# A nanobody against prefoldin subunit 4

Our target was subunit 4 of prefoldin, a chaperone complex, from a fungus of the Agaricomycetes. The site was an acidic stretch of helix dotted with leucines, an aspartate-rich loop, and the neighbouring strands.

The target sequence was: MNNMRMLAEEEENDDGTEVTWEDQQRINTFSKLNTRLKSIEERLEELKQEKEALDDLSTELELTDEDDSVLYKIGESFLHLPQPRAMRRLEKDQAVLSAQVLELSAGAEQCEKEMKELKVTLYARFGRAINLDE

The starting nanobody was: QVQLQESGGGLVQPGGSLRLSCAASGLDFSDNRMSWYRQAPGKERELVATTSSSGKKIQYADSVKGRFTISRDNAKNTVSLQMNSLKPEDTAVYYCNLAEIVGYVVNYYWGQGTQVTVSS

The two are predicted to dock like this:
Amino acid sequence: MNNMRMLAEEEENDDGTEVTWEDQQRINTFSKLNTRLKSIEERLEELKQEKEALDDLSTELELTDEDDSVLYKIGESFLHLPQPRAMRRLEKDQAVLSAQVLELSAGAEQCEKEMKELKVTLYARFGRAINLDE
Amino acid sequence: QVQLQESGGGLVQPGGSLRLSCAASGLDFSDNRMSWYRQAPGKERELVATTSSSGKKIQYADSVKGRFTISRDNAKNTVSLQMNSLKPEDTAVYYCNLAEIVGYVVNYYWGQGTQVTVSS
Repeated sequence: MNNMRMLAEEEENDDGTEVTWEDQQRINTFSKLNTRLKSIEERLEELKQEKEALDDLSTELELTDEDDSVLYKIGESFLHLPQPRAMRRLEKDQAVLSAQVLELSAGAEQCEKEMKELKVTLYARFGRAINLDE
Repeated sequence: QVQLQESGGGLVQPGGSLRLSCAASGLDFSDNRMSWYRQAPGKERELVATTSSSGKKIQYADSVKGRFTISRDNAKNTVSLQMNSLKPEDTAVYYCNLAEIVGYVVNYYWGQGTQVTVSS
């Protein structure tokens, strides 16, 4: 569970460390990044499973006669396509999927980088008073 | 429900011949590629031969090329493997395999297997 929270609500400033508006913004930003990172990771797992399925399909289409039809998914519909057309569409779908994986991976990496930077700042300010699960 | 049944296995001397047959039911497989795999004790299942739906695309494992011939009869929903010049290393359970493509999914169907034993 990768949640950031303040350990206690403070009505008095007894511990010598105050939560500033800037600190609260960093905490909020860390929380938003963590939520986005979890969403990206979930989507990446789905895309990687789909990529594996398309790779298996590519192997089988290479063994399919060129004058055969295959039931291929286009959008939300299934159409019978001649093998060469299905191969061309599959190559396009694989390229789109690879681009999506690359884009989301870069997004996740950026989220992780920003979260690390915020974690350093917040830990320096609050030390053990803040729970930053990793 | 798709069912595949192999037959034709048995005991044969080195240099002998056998013809395996696989009958399919529950699917008109005239549009599907069919393959033979084999598995020797303690080894992984390996591809032996494959044929496309029309027989135009045929592949063999290097170890059987020139000795084995895959063929199909789409009117009877059968695929056969003629095995000539059999060697002790051909001893294995032979499996019939069918691949069905539905959208992005490949469904694989397997028979129960037939034993081929090449021994003097």

I'll number residues sequentially along each chain, without an antibody scheme, and call the nanobody's binding loops CDR1, CDR2 and CDR3. Every structure and binding outcome here was computed, not measured. A script made each candidate by mutating the best design so far, which I'll call the working design.

## CDR3 and the target strand

The first candidate had phenylalanine in place of Val102, a CDR3 residue that only grazed the target's Leu71. It was predicted to bind no differently, so valine stayed. The ring did rest against Leu71, apparently to little effect.

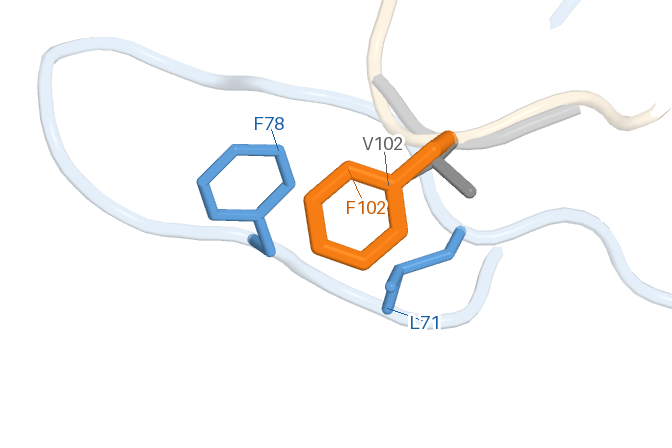
Phenylalanine (orange) in place of Val102 (gray), with target Leu71 and Phe78 in blue. Throughout, dashed lines are the polar contacts of just the one model drawn; only those that persist from model to model count as bonds in the text.

Next came isoleucine in place of that same Val102. Predicted binding was unchanged relative to the working design, and valine stayed again. Isoleucine, too, scarcely reached target Leu71, which may explain the tie.

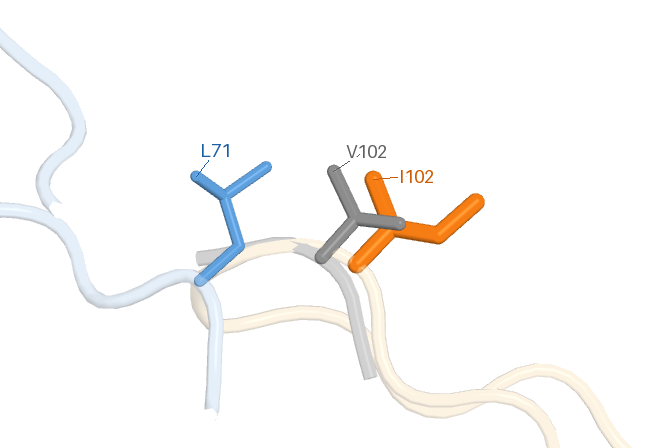
Isoleucine in place of Val102, beside target Leu71.

Then we had glutamine in place of Gly103 and leucine in place of Val106. The glycine had hydrogen-bonded, backbone to backbone, with target Leu71, while the valine lay against Asp56, Leu57 and Glu60 on the target helix. Compared with the working design, this candidate showed a predicted loss of affinity and was dropped. It could not be placed reliably on the target, so contacts could not tell us which mutation mattered.

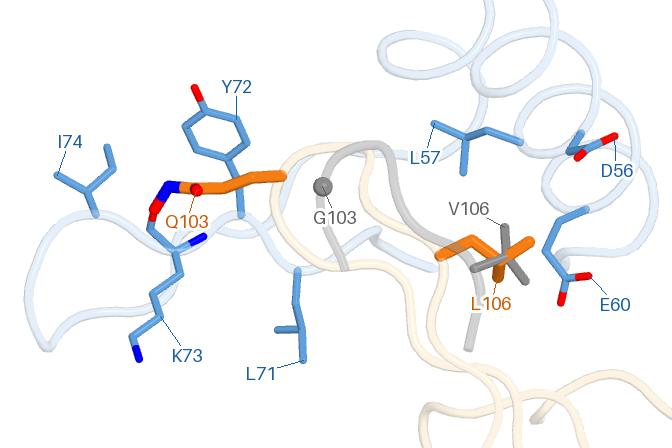
Glutamine in place of Gly103 and leucine in place of Val106, with target residues including Leu57, Glu60 and Leu71.

## CDR2 at the acidic loop, CDR3 at the helices

In CDR2, a candidate carried phenylalanine in place of Ser53, which had hydrogen-bonded to target Asp65 and Asp68. This was predicted to make the nanobody bind better, and it became the working design. Phe53 bonded to Asp68 through its backbone. Meanwhile, the binder's Asp31 gained contact with target Asp68 and Ser69, and its Arg33 with target Leu63. Some contacts elsewhere disappeared, but closer seating of CDR1 may have outweighed them.

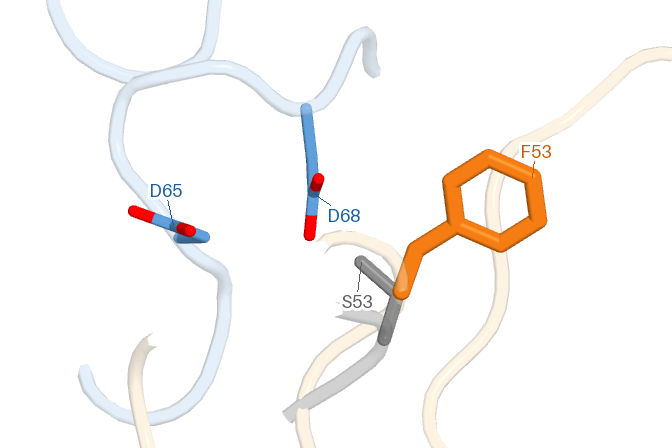
Phenylalanine in place of Ser53, with target Asp65 and Asp68.

The next candidate combined proline in place of Ala99 with arginine in place of Tyr104, both in CDR3. The alanine had just brushed target Glu60. The tyrosine had leaned on target Leu54, Tyr72 and Lys73 and hydrogen-bonded to Asp93. Predicted binding improved relative to the working design, and both mutations were kept.

Pro99 now pressed against Glu60. Arg104 formed salt bridges with target Glu50 and Asp93, although it also approached the target's positively charged Arg89. Proline may have stiffened the loop, or arginine may have suited the acidic surface, but this pair could not separate those explanations.

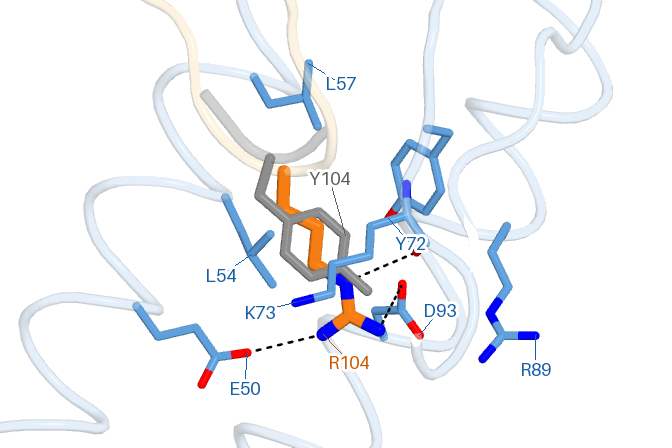
Arginine in place of Tyr104, with target residues including Glu50, Tyr72, Arg89 and Asp93.

Back in CDR2 came tyrosine in place of Gln59, which had only skimmed target Leu63. Compared with the working design, this binder showed no change in computed affinity, and glutamine stayed. Tyrosine found no lasting contact, suggesting a position at the fringe of the interface.

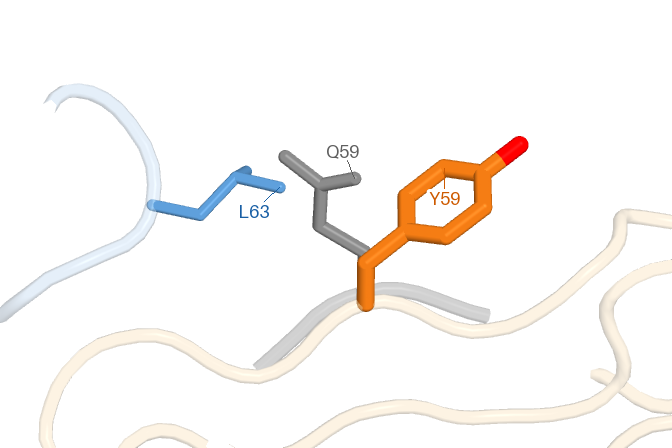
Tyrosine in place of Gln59, with target Leu63.

## CDR1 along the helix and loop

Now consider tyrosine in place of Arg33. This CDR1 arginine had formed a salt bridge with target Glu60 and lain against Leu63. The mutation was predicted to make binding far worse and was discarded. No dependable complex emerged, but tyrosine carries no positive charge, so losing the salt bridge was a likely cause.

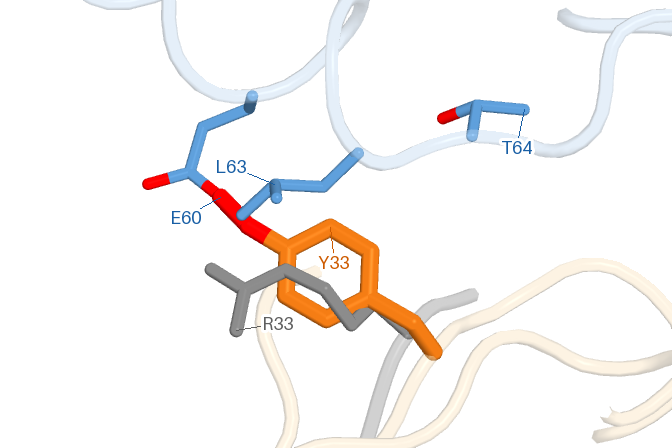
Tyrosine in place of Arg33, with target Glu60, Leu63 and Thr64.

What about phenylalanine in place of the same Arg33? Predicted binding was greatly weakened relative to the working design, which kept its arginine. The placement was again uncertain. Presumably neither ring could substitute for a flexible, positive side chain facing a glutamate.

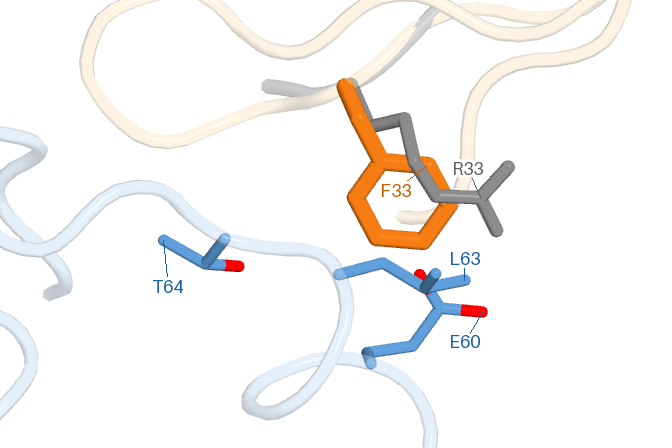
Phenylalanine in place of Arg33, laid onto the earlier design's pose, with target Glu60, Leu63 and Thr64.

Nearby came glutamine in place of Asp31. The aspartate had hydrogen-bonded to the backbone of target Ser69 while sitting against Asp68, another negative charge. Against the working design, this binder showed no change in predicted affinity and was set aside. Glutamine removed the charge conflict and still touched both residues, but lost the backbone-to-backbone bond with Ser69. Perhaps those effects cancelled.

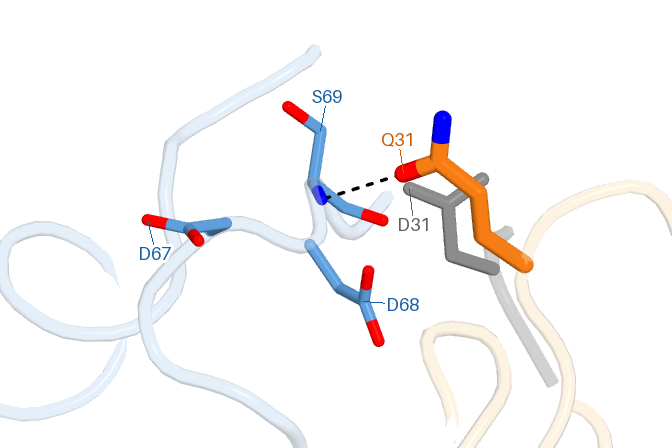
Glutamine in place of Asp31, with target Asp67, Asp68 and Ser69.

## The middle of CDR3

Another candidate had alanine in place of Gly103, the backbone partner of target Leu71. That added methyl group was predicted to make the nanobody bind worse, so glycine remained. Yet alanine kept the backbone bond and added packing against target Lys73 and Phe78, so the contacts did not explain the loss. The loop may have needed a shape that glycine adopts more easily.

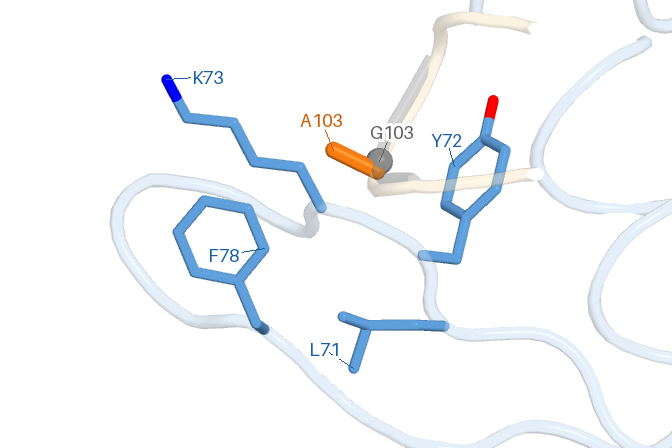
Alanine in place of Gly103, with target Leu71, Tyr72, Lys73 and Phe78.

Phenylalanine in place of Val102 then came up again, with the valine now resting on target Phe78. Predicted binding improved relative to the working design, and the mutation was carried forward. The ring spanned target Leu71 and Phe78, and the binder's Ser30 gained contact with target Val70. Fuller coverage of this hydrophobic patch probably helped. Notice that the same mutation had been neutral earlier: the intervening changes may have positioned the loop to use it.

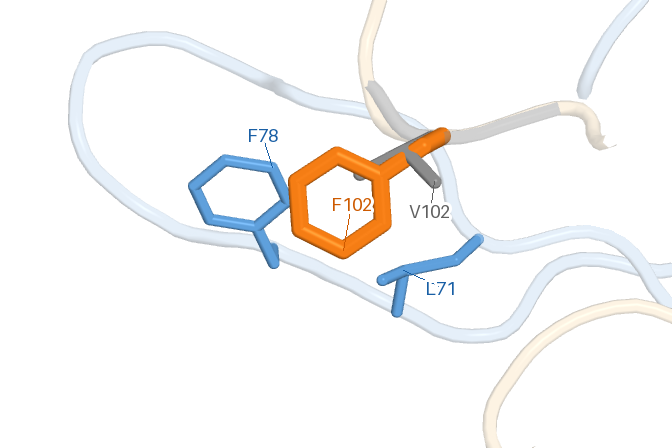
Phenylalanine in place of Val102, with target Leu71 and Phe78.

## CDR1 and CDR2 together

The next candidate had serine in place of Arg33 and phenylalanine in place of Ser52. The arginine had engaged target Glu60 and Leu63, and Ser52 had hydrogen-bonded to target Asp65. Compared with the working design, this binder showed a large predicted loss of affinity and was dropped. Its position on the target was unresolved. Losing arginine might have been enough, though phenylalanine also lacked the hydroxyl that had reached Asp65.

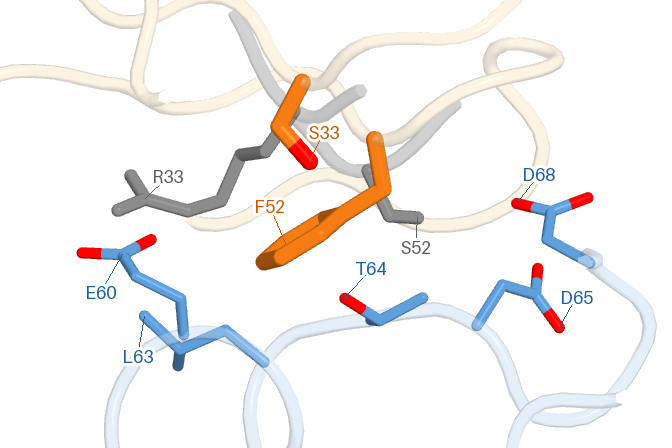
Serine in place of Arg33 and phenylalanine in place of Ser52, with target residues including Glu60, Leu63 and Asp65.

Then came tyrosine in place of Ser30 with arginine in place of Phe53. The serine had touched target Val70 and bonded to the backbone of Leu71, while the ring had rested on target Asp68. Together they were predicted to make binding worse, and neither was kept. Arg53 made a salt bridge with Asp68, but Tyr30 found no stable partner, and the binder's Phe29 lost its hold on target Leu71 and His80. Loosening CDR1 plausibly cost more than the new bridge returned.

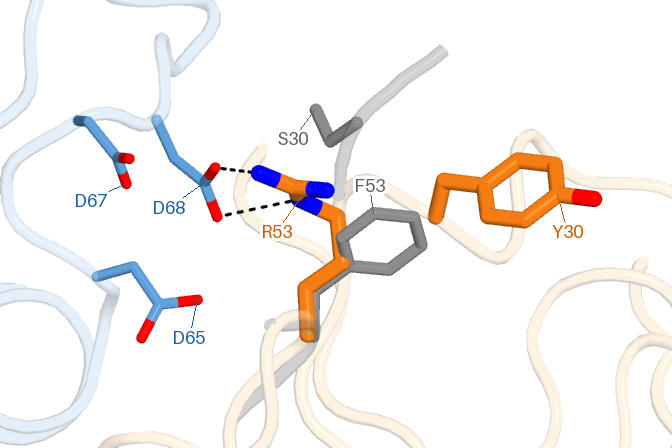
Tyrosine in place of Ser30 and arginine in place of Phe53, the old binder laid onto the new pose, with target Asp65, Asp67 and Asp68.

Another pairing put alanine in place of Arg33, the partner of target Glu60 and Leu63, and leucine in place of Phe53, the partner of target Asp68. Predicted binding weakened relative to the working design, which stayed as it was. Ala33 hardly reached Leu63, and Leu53 only grazed target Asp65 and Asp68. The missing salt bridge and thinner packing could both have contributed, though it was unclear why this loss was milder than the others involving Arg33.

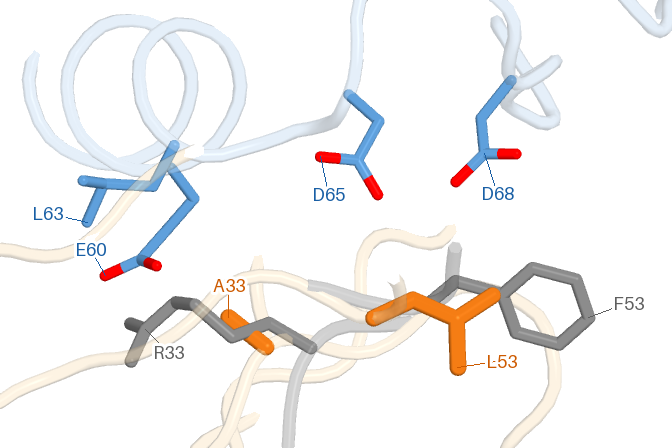
Alanine in place of Arg33 and leucine in place of Phe53, with target Glu60, Leu63, Asp65 and Asp68.

## CDR3 between helices and strand

In CDR3, a candidate carried leucine in place of Arg104, which had bridged to target Glu50 and Asp93 and lain against Tyr72 and Lys73. Compared with the working design, it showed no change in predicted affinity, so arginine stayed. Leucine nestled against target Leu54, Tyr72 and Lys73, suggesting that hydrophobic packing could serve here about as well as salt bridges.

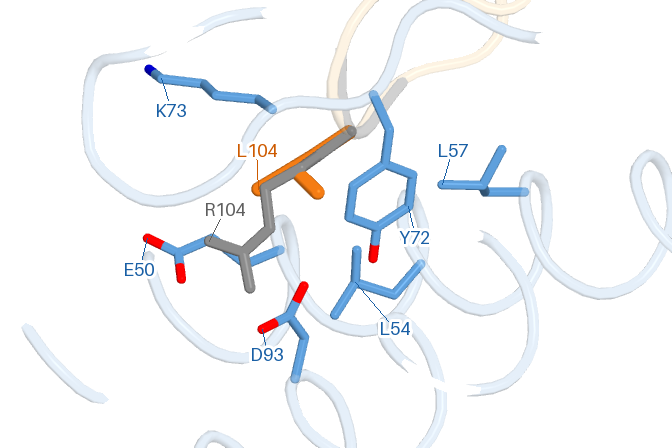
Leucine in place of Arg104, with target residues including Glu50, Leu54, Tyr72, Lys73 and Asp93.

## The whole interface

The best design overall carried phenylalanine in place of Ser53, proline in place of Ala99, phenylalanine in place of Val102 and arginine in place of Tyr104. It was predicted to bind far better than the starting nanobody, with moderate confidence in the modelled interface.

Its sequence was: QVQLQESGGGLVQPGGSLRLSCAASGLDFSDNRMSWYRQAPGKERELVATTSFSGKKIQYADSVKGRFTISRDNAKNTVSLQMNSLKPEDTAVYYCNLPEIFGRVVNYYWGQGTQVTVSS

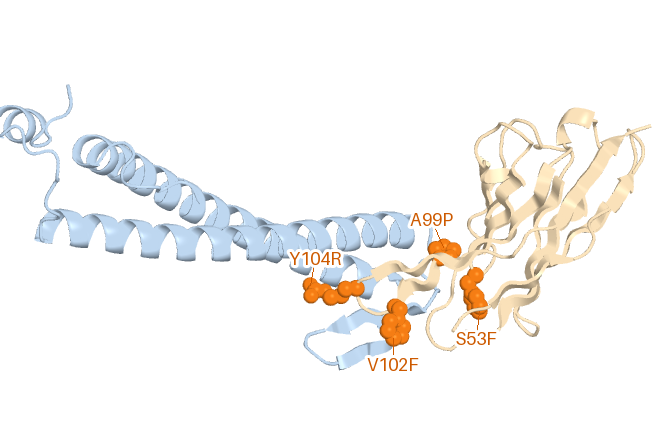
The whole final complex, with the target pale blue, the binder pale orange and the side chains that differ from the start as orange spheres.

So what did this target want? The predictions favored arginine at binder position 33, facing target Glu60, and glycine at 103, paired with the target strand. They favored phenylalanine at 53, beside target Asp68, and, once the other mutations were present, at 102, over target Leu71 and Phe78. Proline at 99 and arginine at 104 were favored as a pair, although leucine later did about as well at 104.

Around these, the binder's Phe29, Ser30 and Asp31 lined the target strands. Its Ser52, Ser54, Lys56 and Lys57 offered hydrogen bonds and positive charge to the acidic loop, and its Ile101 and Val106 covered target Leu57. Most of those positions were never varied alone.

The predictions argued against removing the binder's Arg33 or enlarging its Gly103. More tentatively, since these mutations came only in pairs, they argued against bulky rings in place of Ser30 or Ser52, where a small hydroxyl side chain already reached the target.